# Reading a minibinder's interface with MsrB

The target, bacterial peptide methionine sulfoxide reductase MsrB: MNLIMRRRELLTSAVAGLITAPLSLAGEQRAMAQQTYPFTKTDAEWRQLLTEEQYYVLRQEGTEPPFRNAYYDNKAPGIYVCAGCGQELFSSAAKYDSGTGWPSFWEPIAPHVIGTKTDWKLFVPRTEVHCSNCGGHLGHVFRDGPPPTGLRYCINSAALKFIPATA

The starting minibinder, 85 residues long: DEEEREAERRIKYLEKLLKELEKIEKMVEAKPISKGLGSDKIVKEVIRRAREALKYMRKTRPAKESPAEKPLVKIIEELVPIFFQ

Structure prediction before any mutation:
Amino acid sequence: MNLIMRRRELLTSAVAGLITAPLSLAGEQRAMAQQTYPFTKTDAEWRQLLTEEQYYVLRQEGTEPPFRNAYYDNKAPGIYVCAGCGQELFSSAAKYDSGTGWPSFWEPIAPHVIGTKTDWKLFVPRTEVHCSNCGGHLGHVFRDGPPPTGLRYCINSAALKFIPATA
Amino acid sequence: DEEEREAERRIKYLEKLLKELEKIEKMVEAKPISKGLGSDKIVKEVIRRAREALKYMRKTRPAKESPAEKPLVKIIEELVPIFFQ
């Protein structure tokens, strides 16, 4: 068995046999446990539940194309829920046209429904936004938004499901 | 008739993407550190290629996406979110 096969076996065995090797796997498991969310599924379960576009955004932190997504120009009243878990995330009352090609909100429906982390792309630091219930990637938040918050939550439509107010 | 509408949809889409690139160009030019990192050169080259593609597409209105058009659109779709998403 060569070094590559031993590494794959060690990763599998380390997950199964973590009882006595806390530091090398405890760091990864602590990071995973610190990112463990109340609504949890395996990757296989997520792939069966989600469309390819939803999985790409929610689970792989992908970004959908601008202007070619379901909600960038939706002006109907209602609530946007997480497409992965159904948690209410944004209200149409906070939605506005940012001109960026993605649905944009100046606040979430409540502060606790959103989690954040810093990410980087091409030396540009950004604040990533994810669903606090399932950990699904939603998009990013910026400080170039309108009053009252000055914030722009720039969200992928594929991470959302829209529930019309008159439903 | 459908071929003409498809050409028009692709032209309009690339026009929208170009407008976003032009906003990004202004953002990058306003920050001297970004110029030193080469971001302005990348954005300017993509804009140049987008303008050339639009000129060709408006003139010829091709029924099918060219081999050069698709990679360009993909590059823009990866670049724009860095600054706006």

The binder's first helix laid Y13, K16, L17 and E20 against target loops carrying P66, F67, R68 and T100. Its fourth helix and terminal Q85 settled around the target's W102, reaching T63, P65, K121, H140 and their neighbours. From the second helix, L37 touched the target's F123. Every structure here, and every gain, loss or tie, was estimated by computation rather than measured.

## The binder's helices and C-terminal tip

The first design, R5K/Y13R/K35S, scored far below the start. Of the replaced residues, only Y13 had a steady contact, against the target's R68, and the variant could not be placed reliably. An arginine there may have repelled R68, but the three mutations were not tested separately.

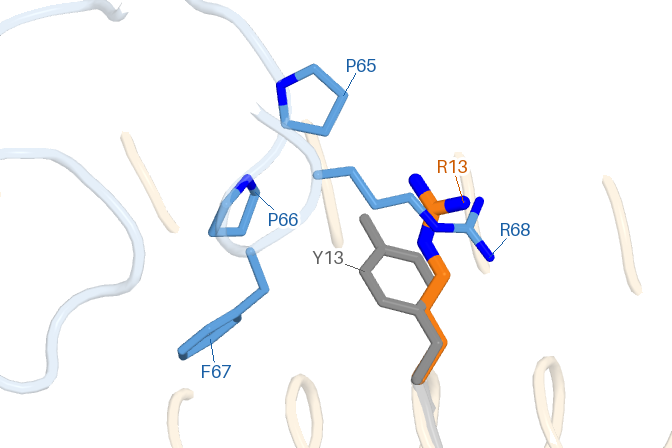
Y13R laid onto the earlier pose near target P66, F67 and R68, with the old side chain gray, the new one orange and target residues blue. These views use one predicted model apiece and draw its polar contacts as dashes; the text goes by what most predictions agree on, which may be fewer bonds.

K31D was predicted to be harmless but no help, and was not kept. The pose shifted, yet neither lysine nor aspartate at this binder loop position held on to the target.

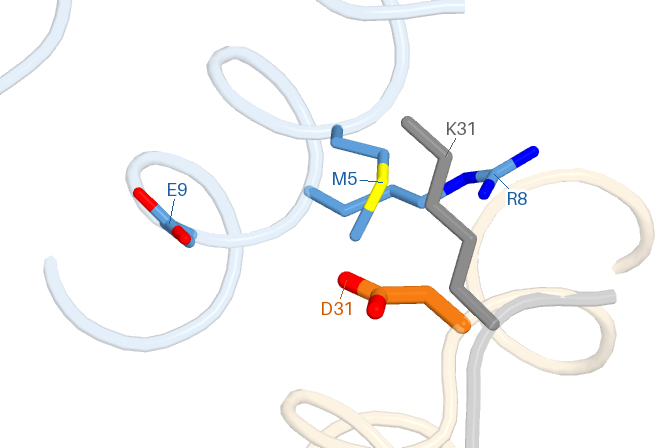
K31D near target M5, R8 and E9, with the old binder laid onto the new pose.

Q85T was expected to hurt. The terminal glutamine had rested against the target's T63, W102 and C154 while its backbone hydrogen-bonded to H140. Threonine gave no dependable pose, perhaps because a short, branched side chain could not fill the same space.

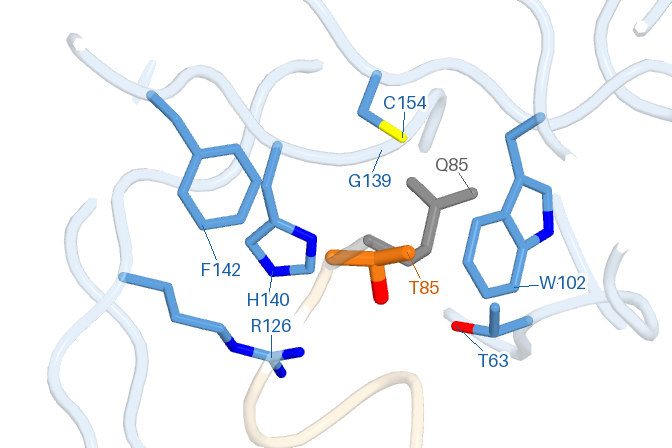
Q85T laid onto the earlier pose among target T63, W102, H140 and C154.

E77H scored above the start and became the current lead. Both side chains at this fourth-helix position leaned on the target's P65, so the contacts did not explain the gain. A largely neutral ring may simply suit proline's nonpolar surface better than a carboxylate does.

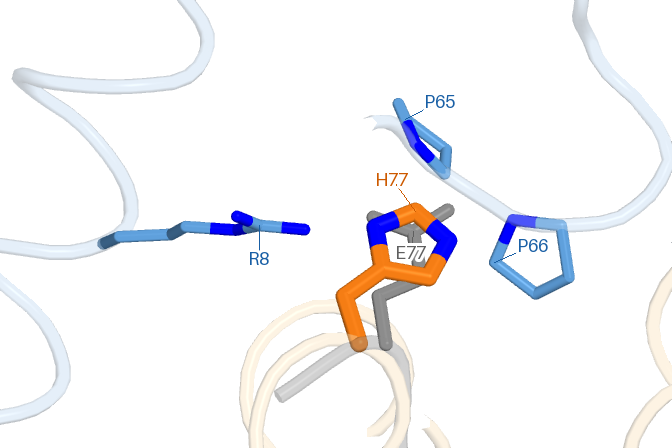
E77H near target P65 and P66, with the old binder laid onto the new pose.

Adding Q85S made the design less likely to bind, by the model. Serine kept the contact with target W102 and a backbone hydrogen bond to H140, but lost T63, C154 and the backbone-to-backbone pairing with H140 as the pose moved. Like threonine, it seemed too short.

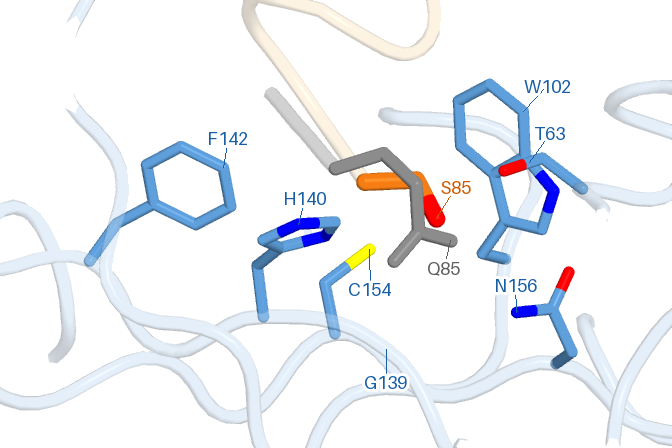
Q85S among target T63, W102, H140 and C154.

K16F/K23L/I82W was predicted to destabilize the complex severely. In the current lead, K16 lay on the target's F67, K23 grazed G99, and I82 fitted against K121, L122 and V124. No trustworthy pose emerged for the variant. Tryptophan may have been too bulky for isoleucine's place, though either first-helix mutation could have contributed.

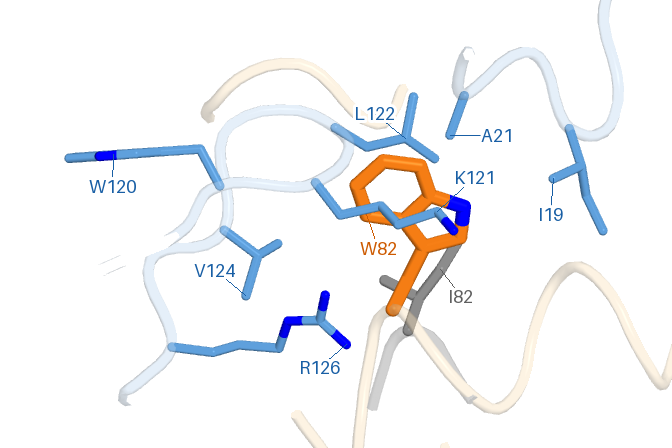
I82W laid onto the earlier pose near target K121, L122 and V124.

## The first helix and the loop after it

K31E scored level with the current lead and was set aside. Reversing the charge again left this loop position without a lasting target contact.

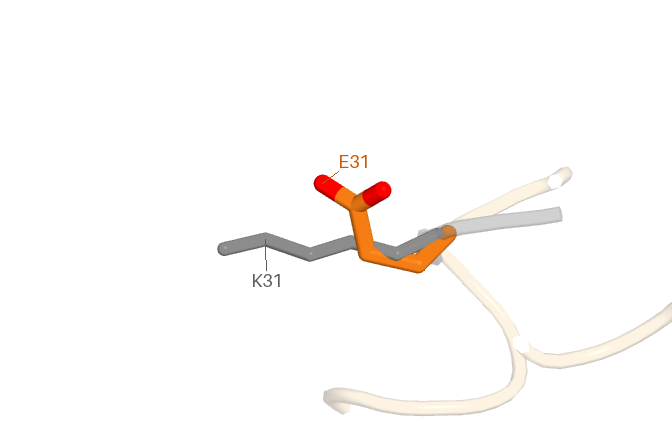
K31E, with no target residue close enough to draw.

E20L was predicted to stabilize the complex greatly, and it joined E77H in the current lead. Leucine sat on the first helix against the same target residues as glutamate had, F67 and T100. The likely difference was chemical: an aromatic ring and a threonine methyl group welcome a hydrocarbon, whereas a carboxylate pressed against them gives up water for little return.

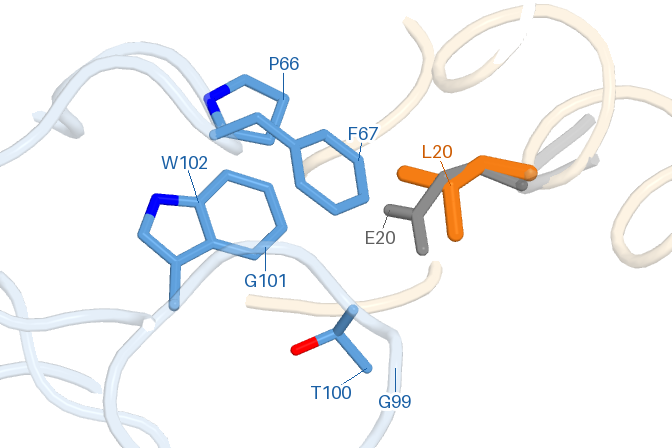
E20L beside target F67 and T100.

On this new background, K31D again made no appreciable difference to the prediction. Neither side chain engaged the target steadily, and lysine stayed.

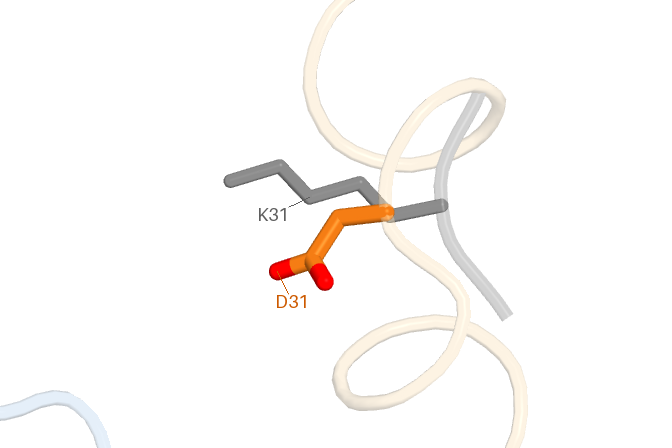
K31D, with no target residue within drawing range.

## Around the target's W102 and F67

Q85D scored far below the current lead. Aspartate still touched the target's T63, W102 and C154, kept a backbone hydrogen bond to H140, and even added hydrogen bonds to T63 and N156. It lacked, however, the bond that glutamine now made to the backbone of C154. Shorter reach and the cost of tucking away a charge plausibly outweighed the new bonds.

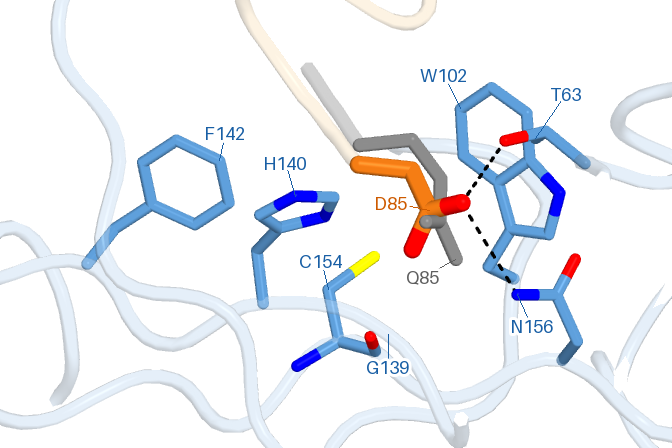
Q85D among target T63, W102, C154 and N156.

Y13V/I82D/Q85V was predicted to be very harmful. In the current lead, Y13 hydrogen-bonded to the backbone of target P66 and lay against F67 and R68, I82 met K121 and L122, and Q85 sat beside W102. With all three replaced, the model found no convincing placement, and the loss could not be pinned on any one mutation.

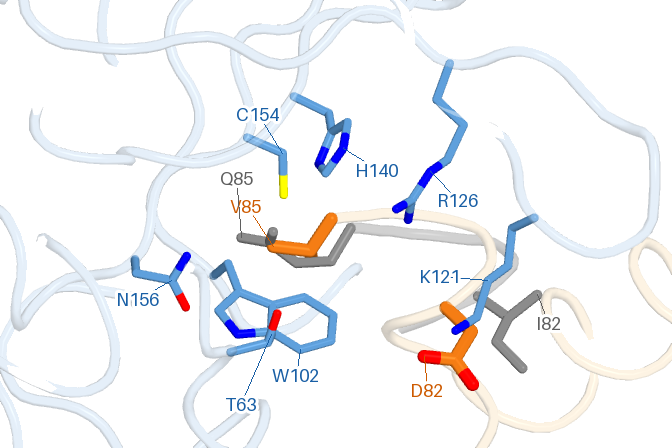
Q85V and I82D near target W102, K121, R126 and H140.

Y13K, made alone, was expected to hurt. Lysine still reached the target's F67, but gave up the hydrogen bond to P66 and brought a positive charge close to R68. The binder shifted, setting its L17 against target F67, its I33 against F123 and its H77 against P66. Those additions apparently did not make up for the tyrosine.

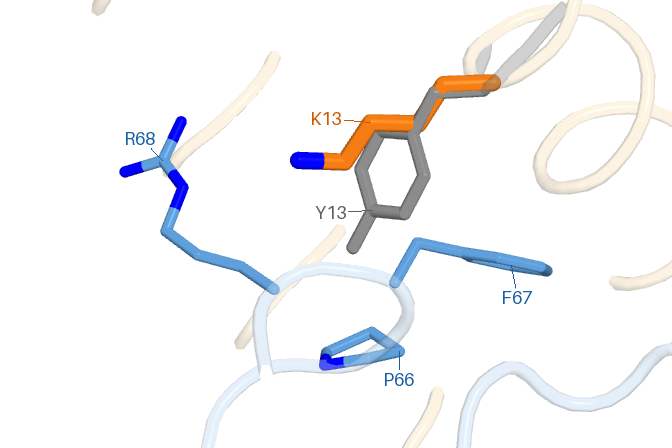
Y13K near target P66, F67 and R68, with the old binder laid onto the new pose.

By the model, L17Y/P81D/F84Q was far less likely to bind. Y17 pressed on the target's P66 and F67, which leucine had only brushed. D81 gained a hydrogen bond to target T63 and salt bridges with K121 and R126, but lost proline's contact with W102. Q84 kept the backbone bond to target R152 while letting go of T100. Lost nonpolar packing on the fourth helix may have cost more than the polar contacts repaid, though the individual effects were not isolated.

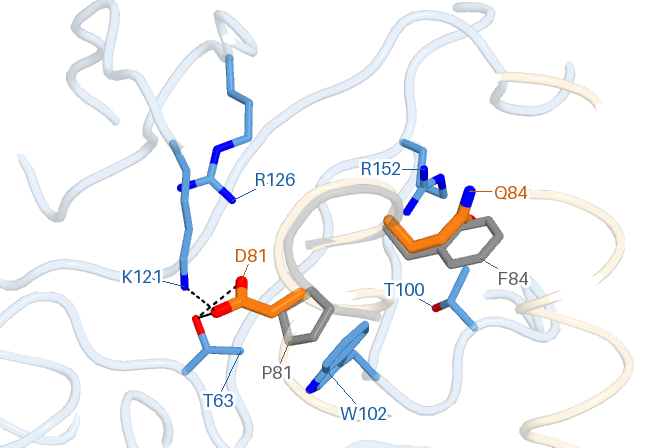
F84Q and P81D among target T63, T100, W102, K121, R126 and R152.

K16L scored about even with the current lead and was not adopted. Leucine lay on the target's F67 as lysine had, suggesting that lysine's hydrocarbon stem already did the job. Elsewhere, the binder's Q85 lost its hydrogen bond to the backbone of target C154, so that bond alone was unlikely to explain glutamine's value.

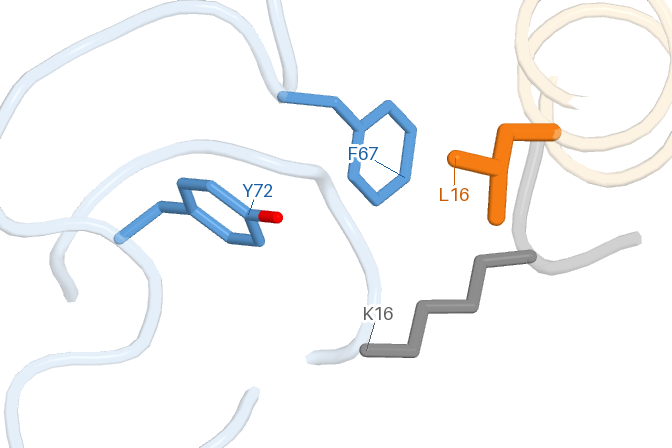
K16L beside target F67 and Y72.

## The binder's middle segment

K31D/S34L/S39M was predicted to be helpful, and all three mutations entered the current lead. None of the old residues had a steady target contact. Now D31 formed a salt bridge with the target's R7, while L34 on the second helix met V124 and M39 on the third met L122. The binder's P32 and I33 also settled against target I4 and R7, respectively. Since K31D alone had been neutral, the gain probably needed at least one of the new hydrophobic side chains, which extended the interface over a nonpolar patch.

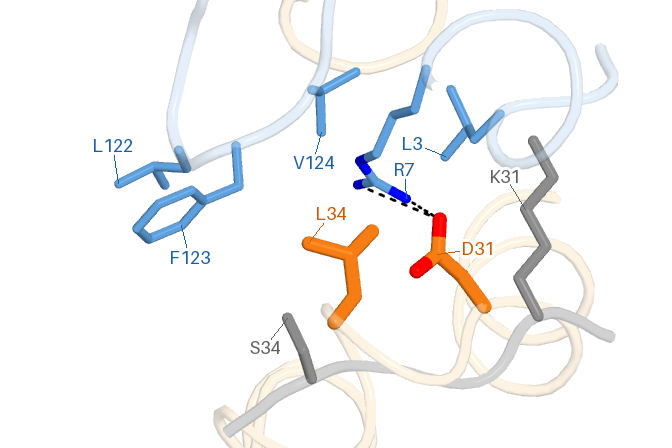
S34L and K31D near target R7, L122 and V124, with the old binder laid onto the new pose.

## Aromatic side chains on the first and fourth helices

F84M was predicted to be neutral and was not carried forward. Methionine preserved the backbone hydrogen bond to target R152, which needs no particular side chain, but dropped the contact with T100. Meanwhile, the binder's L20 picked up target P66 and its P32 parted from I4.

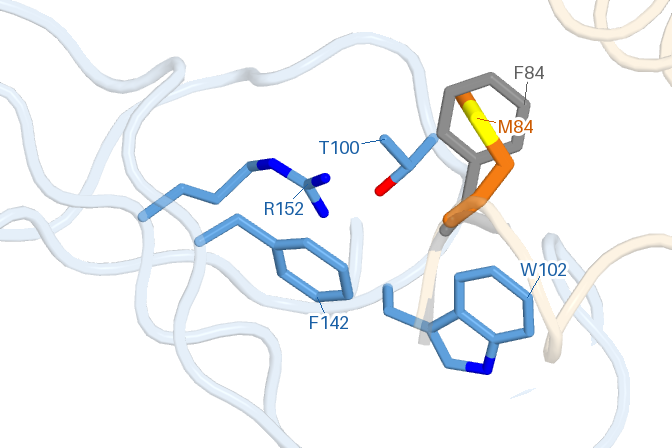
F84M near target T100, W102 and R152.

Y13F scored far below the current lead. The ring still lay against the target's F67 and R68, but without the hydroxyl it could not hydrogen-bond to the backbone of P66. Lysine had also lost this bond and scored lower, which pointed to the hydroxyl as an important part of tyrosine's contribution.

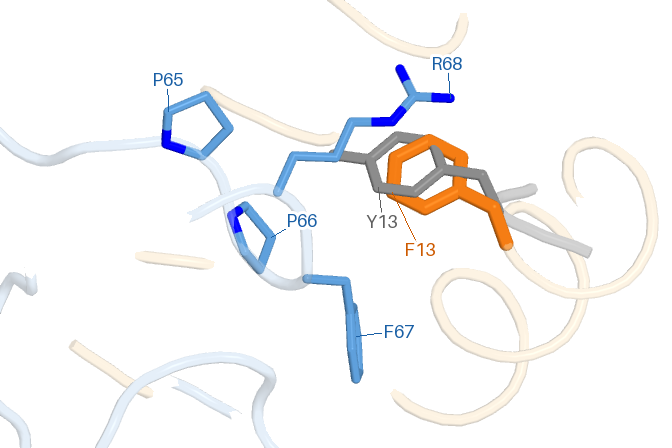
Y13F beside target P66, F67 and R68.

K16I/P32L/F84Y was expected to hurt badly. I16 stayed on the target's F67, and Y84 retained the contacts with T100 and R152. L32, however, lost proline's hold on target I4, and the binder's D31 and I33 both came away from R7. Proline may have shaped the start of the second helix for those contacts, but P32L was never tried alone.

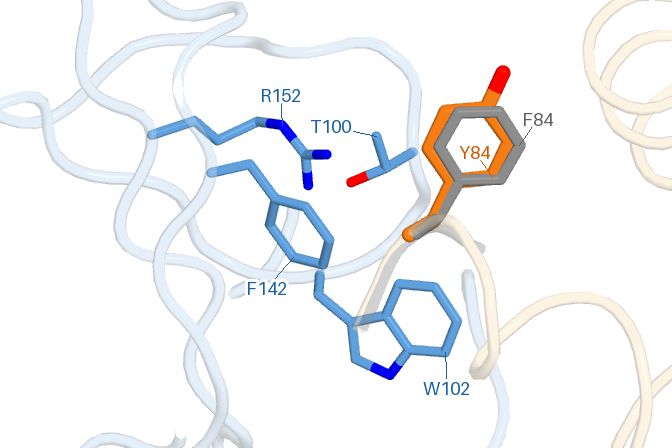
F84Y near target T100, W102 and R152.

## The whole interface

The best design overall was E20L/K31D/S34L/S39M/E77H, which scored far above the start and had a confidently predicted interface.

Its sequence: DEEEREAERRIKYLEKLLKLLEKIEKMVEADPILKGLGMDKIVKEVIRRAREALKYMRKTRPAKESPAEKPLVKIIHELVPIFFQ

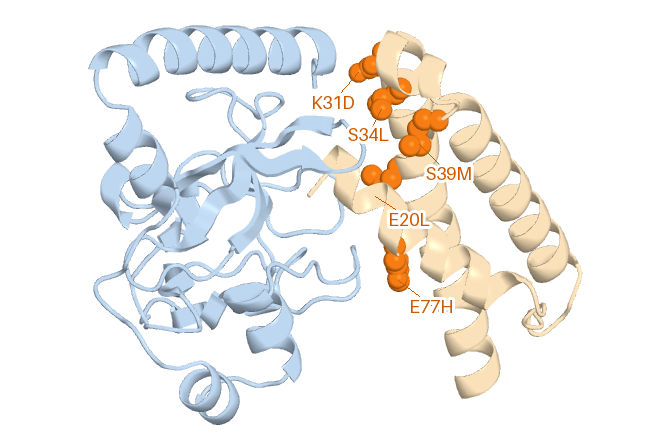
The final complex, with the target pale blue, the binder pale orange and side chains that differ from the start as orange spheres.

On the binder's first helix, the predictions favored tyrosine at 13, with its hydroxyl reaching the backbone of target P66, and leucine at 20 against F67 and T100. At the other end, they favored histidine at 77 beside target P65 and a long, neutral glutamine at 85 beside W102, H140 and C154. Nonpolar P81 and I82 appeared worth keeping, as did a middle segment with D31 and P32 facing the target's N-terminal helix and hydrophobic L34 and M39 covering its V124 and L122, although that evidence came from combined mutations. Binder position 16 tolerated leucine, and 84 tolerated methionine.

The predictions disfavored removing the hydroxyl or adding a positive charge at binder position 13, leaving glutamate at 20 or 77, and shortening the side chain at 85. Extra hydrogen bonds and salt bridges did not rescue designs that put aspartate into the snug region around the target's W102.